Substitutions in a minibinder directed at a NUDIX domain-containing protein

The target was a NUDIX domain-containing protein from Pseudomonadota, possibly a single domain of a longer chain.

Target sequence: MDNKNYIKWLRSRVGNELILSPSVAAVIHDGNGRLLLQEKASGEPWSLPAGGIELGETPEEAVAREVMEETGYQVSASSVLGVFGGSSFRYRYPNGDQVEYVVTLFACKIEGGTGVPTDAETKSLRYFYRHEMPALALPYPLDILFGKY

Starting 70-residue minibinder: QFSPEQEEILETLRAIMRRLRAGGFSLAELREIQAELRALEPRASPENRPLAQFLQEKAQKAIERVERQQ

The predicted pose of the binder on its target:
């Protein structure tokens, strides 16, 4: 039987153990150099549009999928801004699951779509200037997030 | 914002997204979703069309997965 979600399938085998999670995140700026972040309905910190790579996806496909699901935007990935990981990219969920993210960070451009979240997990979307940045769940350098802006 | 028709289309697309994420479909249910998406796409505005197309791809992948299991 095919596994529809790789991480869920892996958890059924390894429980709460620390795993590496191949992941992607999107850097999307508006015309004023502000950065798009999402607020989760769960009350977690503001975050980039982001998620795990599924089996059979390229990283570019994964980031486009996550952005569509979380923001309603159709995007194209224009470049890789960096790859992040290590112990500072670990998270322990309330259920005890432990993950260390390996994140490919993409600069993305909006090609279309609504900008309205299409899943129930995203509460709201907002653009932030560099000086307005909230605390993020993962320690991306602000110089990387804002680059030429 | 969206016209009333486009708001209704968006809400239908969001409901389909939630259903596809929940899983547990029969092949018949997936084919019904696919037919609904085909009917919606020509009515979708340029803003809604990318989501409709995304869901069609998601439904097709789900169909292929179920067919391999049969």
């Amino acid at each position: 039987m095919d596994n529809k979600n790789y991480i869920k399938w892996l958890r059924s085998r390894v429980g709460n153990e620390l795993i590496l999670s191949p992941s992607v995140a999107a850097v999307i700026h508006d015309g004023n150099g502000r950065l798009l972040l999402q607020e989760k309905a769960s009350g977690e910190p503001w975050s980039l549009p982001a998620g795990g790579i599924e089996l059979g996806e390229t990283p570019e496909e994964a980031v486009a999928r996550e952005v569509m699901e979380e923001t309603g935007y159709q995007v194209s990935a224009s470049s890789v801004l960096g790859v992040f990981g290590g112990s500072s990219f670990r998270y322990r969920y309330p259920n005890g699951d432990q993950v260390e993210y390996v994140v490919t960070l993409f600069a993305c451009k909006i090609e279309g779509g609504t900008g309205v979240p299409t899943d129930a997990e995203t509460k709201s979307l907002r653009y932030f200037y560099r000086h307005e940045m909230p605390a993020l769940a993962l320690p991306y350098p602000l110089d990387i997030l804002f680059g030429k802006y | 914002q969206f016209s009333p028709e486009q708001e209704e289309i968006l809400e239908t697309l969001r409901a389909i997204m939630r259903r596809l994420r929940a899983g547990g479909f029969s092949l018949a249910e997936l084919r019904e979703i696919q037919a609904e998406l085909r009917a919606l796409e020509p009515r979708a505005s340029p803003e809604n069309r990318p989501l409709a197309q995304f869901l069609q791809e998601k439904a097709q992948k789900a169909i292929e997965r179920v067919e391999r299991q049969q």

The site on the target comprised a helical segment bearing Arg65, Met68 and Glu69, the nearby Gly72 and strand residue Gln74, a loop running from Gly113 to Glu121, and the amino terminus. The binder faced it mainly with helices 1 and 3. All structures were computed, and the effect of each substitution was inferred from a model's assessment of the interface, with nothing measured. Each candidate was built on, and compared with, the current lead, which was initially the starting design.

(1) The first candidate carried Arg14Tyr in binder helix 1, where the arginine only grazed target Val116, Pro117 and Thr118. Following this substitution, predicted binding was greatly reduced. The variant could not be placed on the target with confidence. Such light contacts did not account for the size of the loss, although a rigid ring may fit beside this loop less easily than a flexible, charged chain.

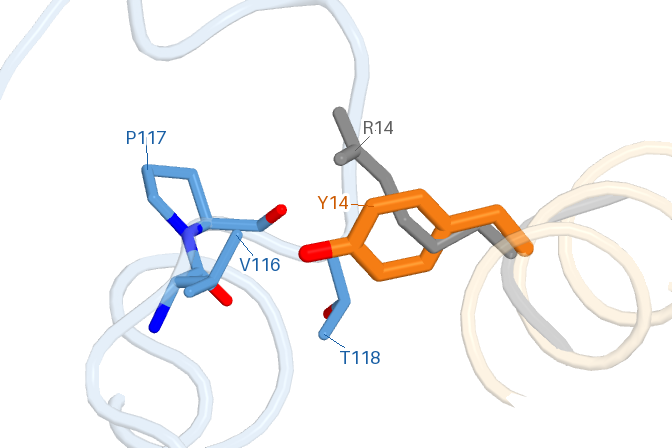
Arg14Tyr laid onto the earlier design's pose near target Val116, Pro117 and Thr118, with the old side chain in gray, the new one in orange and target residues in blue. Dashes in these pictures mark polar contacts in a single prediction; some don't hold up in repeat predictions, and the text doesn't count them.

(2) Phe54Trp enlarged an aromatic residue in binder helix 3 that rested against target Arg65, Met68 and Glu69. Predicted affinity fell sharply, and no reliable binding arrangement emerged. The phenyl ring probably fitted closely against the methionine and the aliphatic stems of its charged neighbours, a surface that may not accommodate the larger indole.

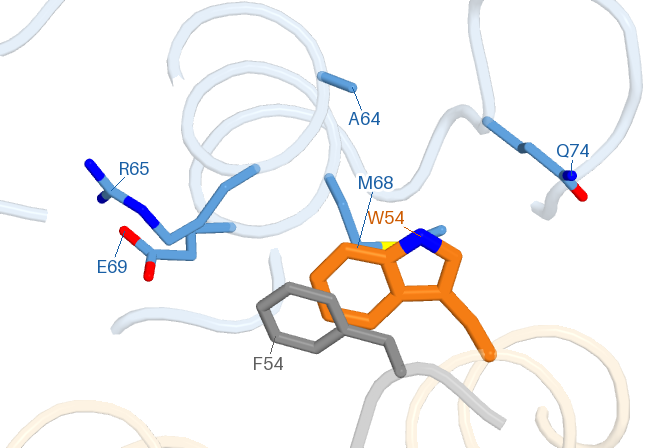
Phe54Trp with target Ala64, Arg65, Met68, Glu69 and Gln74.

(3) Pro50His replaced a proline in binder helix 3 that lay against target Gln74. In the modelled comparison, the current lead held a large advantage. The variant's position on the target was uncertain. Proline offers a compact nonpolar surface and restrains the backbone near the start of a helix, and histidine may have forfeited either property.

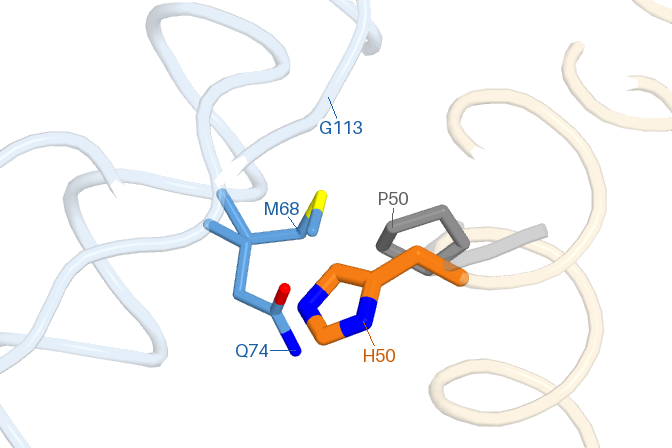
Pro50His laid onto the earlier design's pose, with target Met68, Gln74 and Gly113.

(4) Met17Leu altered a residue in binder helix 1 that contacted target Glu69. Following this substitution, predicted binding was enhanced, and the candidate became the current lead. Leu17 retained Glu69 and also reached target Thr118, while binder Pro50 gained contact with target Gly113. Binder Arg21 lost its salt bridges to target Glu69 and Glu121. Leucine, being less flexible than methionine, plausibly filled the space between the target's helix and loop well enough to outweigh that loss.

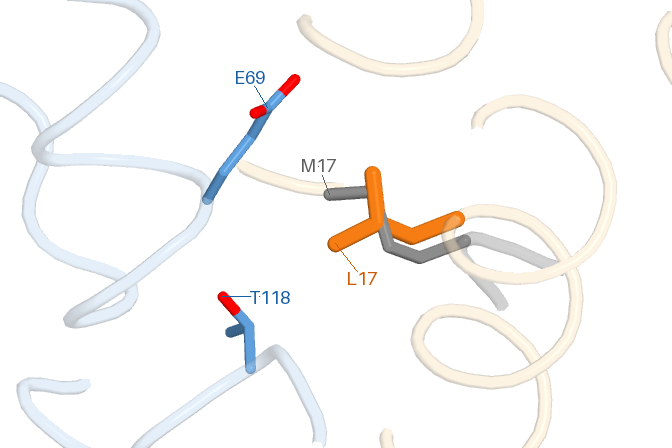
Met17Leu with target Glu69 and Thr118.

(5) Phe54Lys put a positive charge in place of the binder ring that covered target Arg65, Met68 and Glu69. Computed affinity was much lower, and the model found no convincing complex. Lysine could in principle pair with Glu69, but it would also approach the like-charged target Arg65 and would lack a flat nonpolar face for Met68.

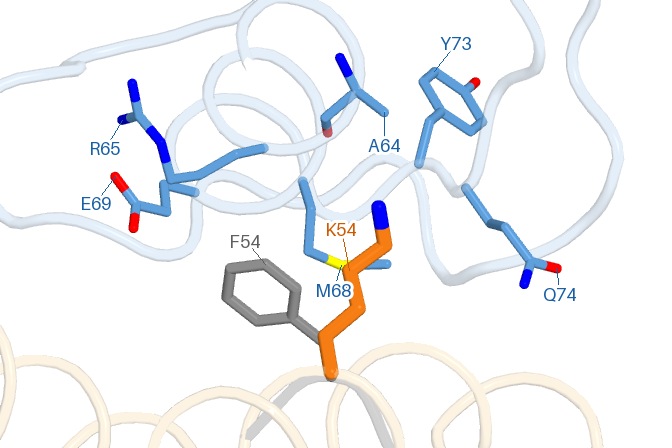
Phe54Lys laid onto the earlier design's pose, with target Ala64, Arg65, Met68, Glu69, Tyr73 and Gln74.

(6) Arg14Trp was made in a lead whose Arg14 hydrogen-bonded to the backbone of target Pro117 and lay against Thr118. The prediction strongly favored the current lead over the variant, for which no dependable pose was obtained. As with tyrosine, an aromatic ring seemed unable to reproduce the way a long, flexible hydrogen-bond donor reached the loop backbone.

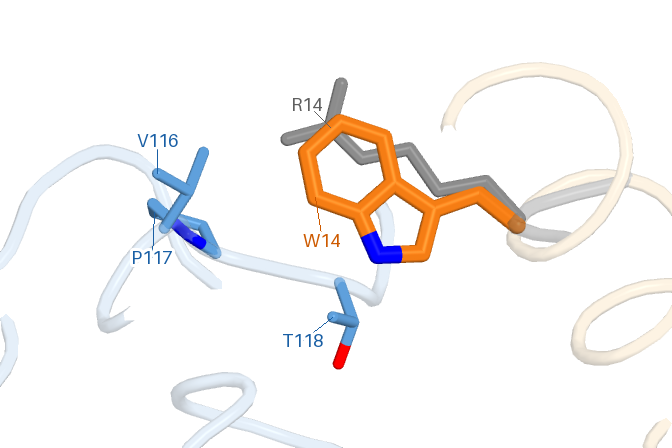
Arg14Trp laid onto the earlier design's pose, with target Val116, Pro117 and Thr118.

(7) Leu51Val shortened a side chain in binder helix 3 that touched target Met68 and Thr118. Following this substitution, modelled binding was enhanced, and Val51 was carried forward alongside Leu17. The valine kept Met68 but no longer reached Thr118. Elsewhere, binder Leu17 gained contact with target Asp119, and binder Arg21 recovered its salt bridge to target Glu121. The smaller residue may have allowed the target loop to settle closer to helix 1.

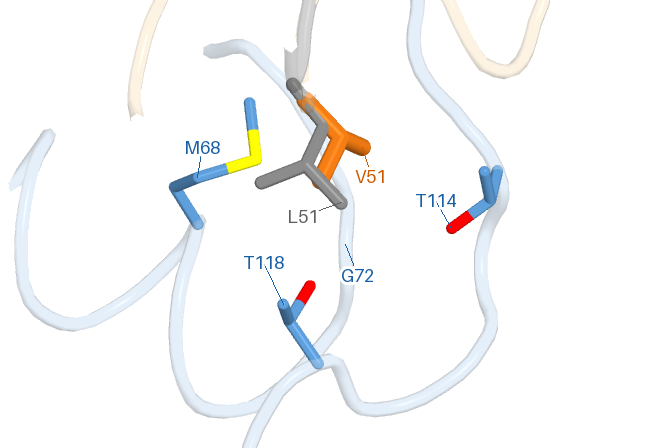
Leu51Val with target Met68, Gly72, Thr114 and Thr118.

(8) Arg14Glu reversed the charge of the binder residue that contacted target Thr118 and hydrogen-bonded to the Pro117 backbone. Predicted affinity dropped steeply, leaving no trustworthy model of the complex. A carboxylate cannot donate a hydrogen bond to a backbone carbonyl, and it was probably also unwelcome beside a loop carrying Asp119 and Glu121.

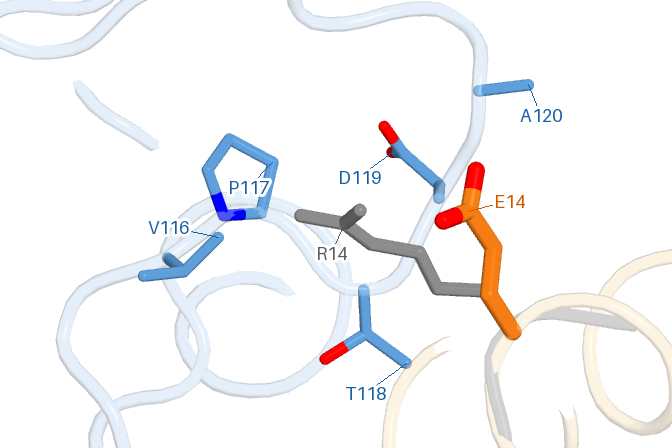
Arg14Glu laid onto the earlier design's pose, with target Val116, Pro117, Thr118, Asp119 and Ala120.

(9) Phe54Ile exchanged the binder ring lying on target Arg65, Met68 and Glu69 for a branched aliphatic group. The computed comparison went heavily to the current lead, and the variant could not be docked with confidence. Together with the tryptophan and lysine results, this suggested that hydrophobicity alone was insufficient and that the size and flat shape of phenylalanine mattered.

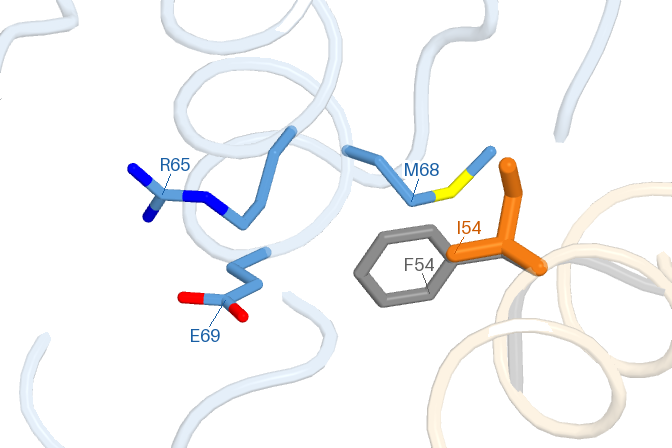
Phe54Ile laid onto the earlier design's pose, with target Arg65, Met68 and Glu69.

(10) Leu10His introduced a polar ring into binder helix 1, where leucine had rested on target Val116. Following this substitution, predicted binding was enhanced, and the candidate, now carrying His10, Leu17 and Val51, became the current lead. Histidine touched the same valine, so its contacts did not explain the gain. An imidazole might cover Val116 while tolerating nearby solvent better than leucine.

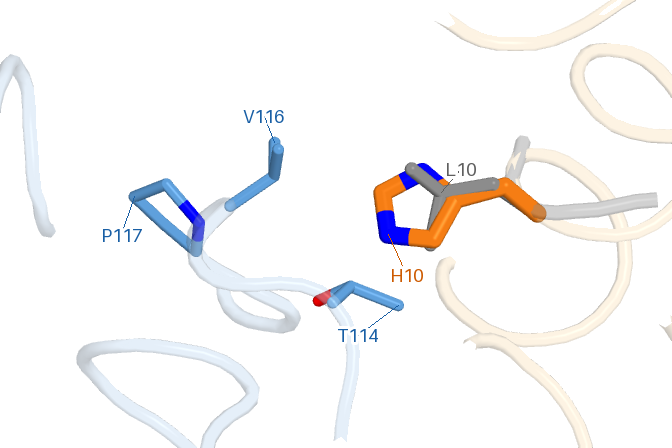
Leu10His with target Thr114, Val116 and Pro117.

(11) His10Ser replaced the binder imidazole lying on target Val116 with a small hydroxyl-bearing side chain. Modelled affinity was greatly reduced. Ser10 made no persistent contact with the target. Binder Arg14 lost a hydrogen bond, which in the current lead went to the backbone of target Asp119, and binder Pro50 lost target Gly113, although binder Arg18 now touched target Ala120. Position 10 apparently needed enough bulk to reach Val116, which both leucine and histidine supplied.

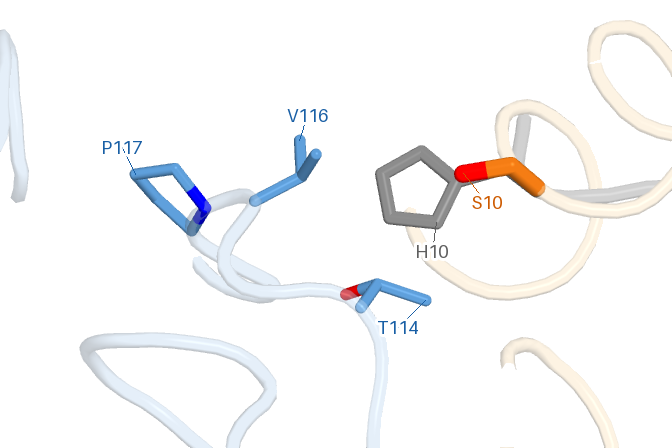
His10Ser with target Thr114, Val116 and Pro117.

(12) Glu47Arg reversed a charge in the binder loop preceding helix 3, where the glutamate contacted target Thr114. The current lead was predicted to bind far better than the variant. Arg47 nevertheless kept the contact and added a hydrogen bond to the Thr114 backbone. The contacts therefore offered no explanation for the decline, and an extra hydrogen bond was no guarantee of a better modelled interface.

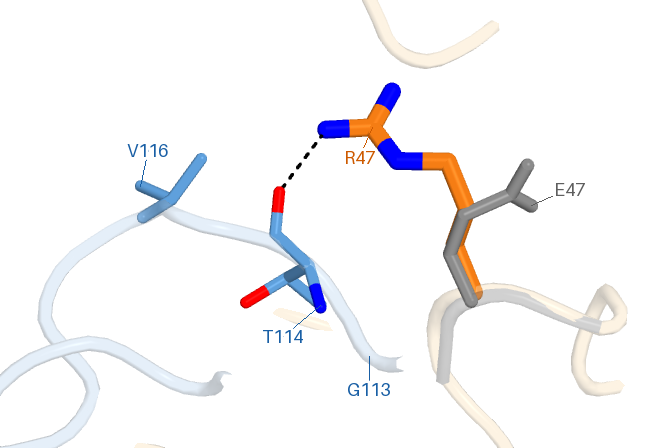
Glu47Arg with target Gly113, Thr114 and Val116.

(13) Arg18Ala truncated a residue in binder helix 1 that had no stable contact with the target. Following this substitution, predicted binding was essentially unaltered, and the current lead was retained. Ala18 likewise stayed clear of the target, consistent with a peripheral position whose charge contributed little.

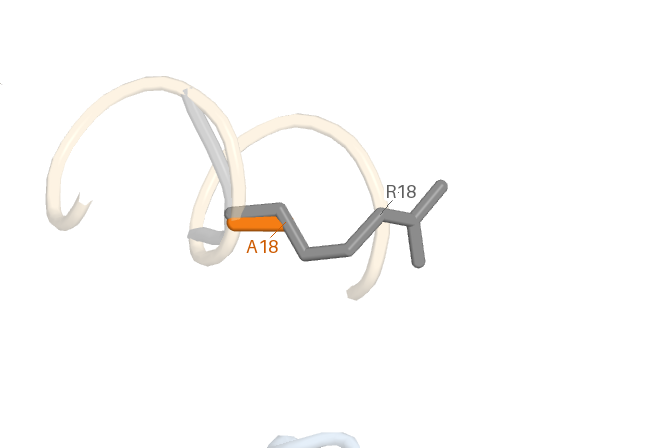
Arg18Ala, with no target residue close enough to be drawn.

(14) Leu17Ile substituted an isomer for the binder leucine that touched target Glu69, Thr118 and Asp119. Computed affinity was markedly lower, and no well-defined pose was found. Because the two residues have the same volume, shape was the likely cause. Isoleucine branches next to the backbone, whereas leucine and methionine do not, and may have projected poorly between the target's helix and loop.

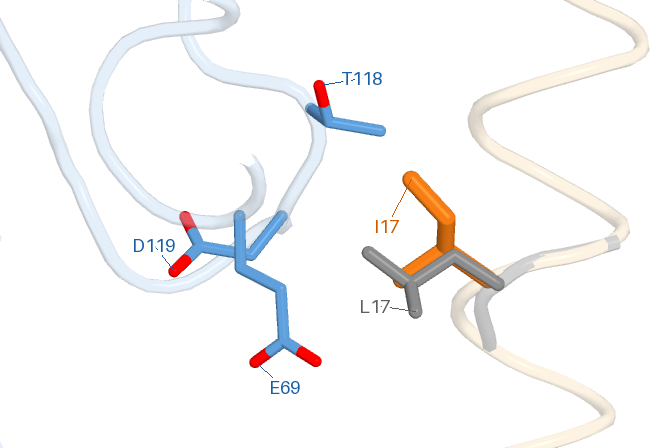
Leu17Ile laid onto the earlier design's pose, with target Glu69, Thr118 and Asp119.

(15) Glu64Asp shortened an acidic residue in binder helix 3 that made no lasting contact with the target. In predicted binding, the variant and the current lead were roughly tied, and the substitution was not adopted. Asp64 also made no such contact, so this conservative change probably left the interface undisturbed.

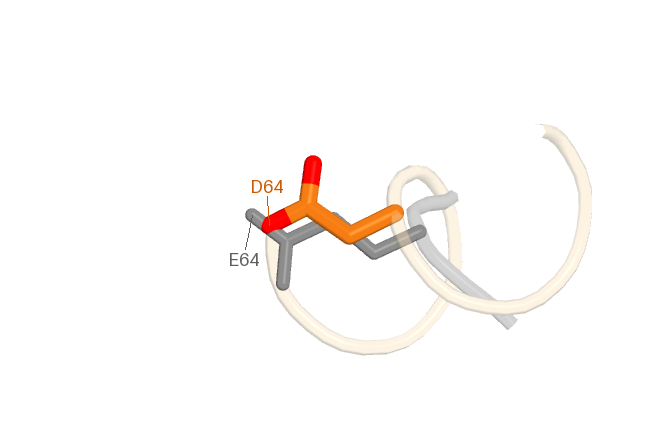
Glu64Asp, with no target residue near enough to be shown.

(16) Arg14Ser removed most of the binder side chain that lay against target Thr118 and hydrogen-bonded to the Asp119 backbone. Following this substitution, modelled binding was greatly reduced. The binder adopted a different pose, in which Ser14 only brushed target Ala135. Since small, acidic and aromatic replacements had all fared poorly, arginine's combination of reach, positive charge and hydrogen-bond donation probably helped hold the binder at this loop.

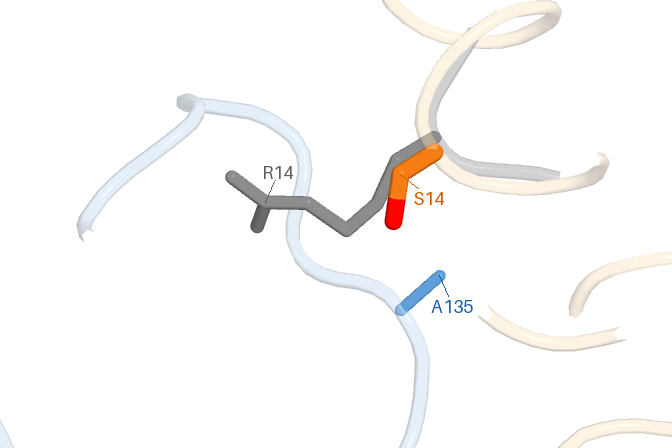
Arg14Ser, with the old binder laid onto the new pose, near target Ala135.

(17) Leu17Arg placed a long, positively charged side chain where the binder leucine met target Glu69, Thr118 and Asp119. Predicted affinity declined severely, and the binder's placement became unreliable. Despite its acidic neighbours, this position seemed to call for nonpolar packing of a particular shape, and a guanidinium group may have been too bulky or too costly to bury.

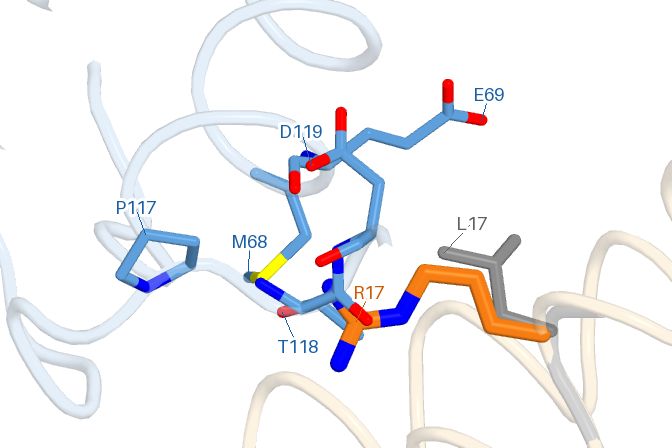
Leu17Arg laid onto the earlier design's pose, with target Met68, Glu69, Pro117, Thr118 and Asp119.

The best design overall was candidate 10, carrying Leu10His/Met17Leu/Leu51Val. It was predicted to bind far better than the starting design, and its interface was modelled with confidence.

Final sequence: QFSPEQEEIHETLRAILRRLRAGGFSLAELREIQAELRALEPRASPENRPVAQFLQEKAQKAIERVERQQ

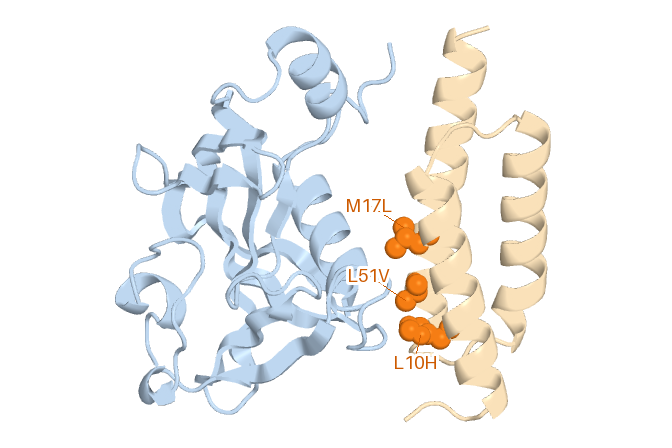
The whole final complex, with the target in pale blue, the binder in pale orange and the side chains that differ from the start as orange spheres.

At the target's helix, the predictions favored closely fitted nonpolar side chains. Binder position 54 preferred phenylalanine over target Arg65, Met68 and Glu69, and position 51 preferred valine to leucine against Met68. Position 17 did best with leucine, spanning target Glu69, Thr118 and Asp119, while Pro50 supplied a compact contact with target Gln74 and Gly113.

Along the target's loop, the predictions favored arginine at binder position 14, reaching the backbone, and a side chain at position 10 large enough to cover Val116, with histidine the best of those tried. Glutamate was preferred to arginine at position 47, beside target Thr114. Other binder residues made contacts in the final model but were never varied. Phe2 touched target Thr114, and salt bridges joined Arg21 to target Glu69, Asp119 and Glu121, Lys58 to target Glu69, and the binder's own Arg65 to target Asp2. The last two of these binder residues also lay near the like-charged target Lys4.

The predictions argued against aromatic, acidic or small residues at binder position 14, isoleucine or arginine at 17, tryptophan, lysine or isoleucine at 54, histidine at 50 and serine at 10. Positions 18 and 64 tolerated the substitutions tried. Overall, the models favored precise nonpolar packing bordered by basic residues, and did not reward additional positive charge at the packing positions where it was tried.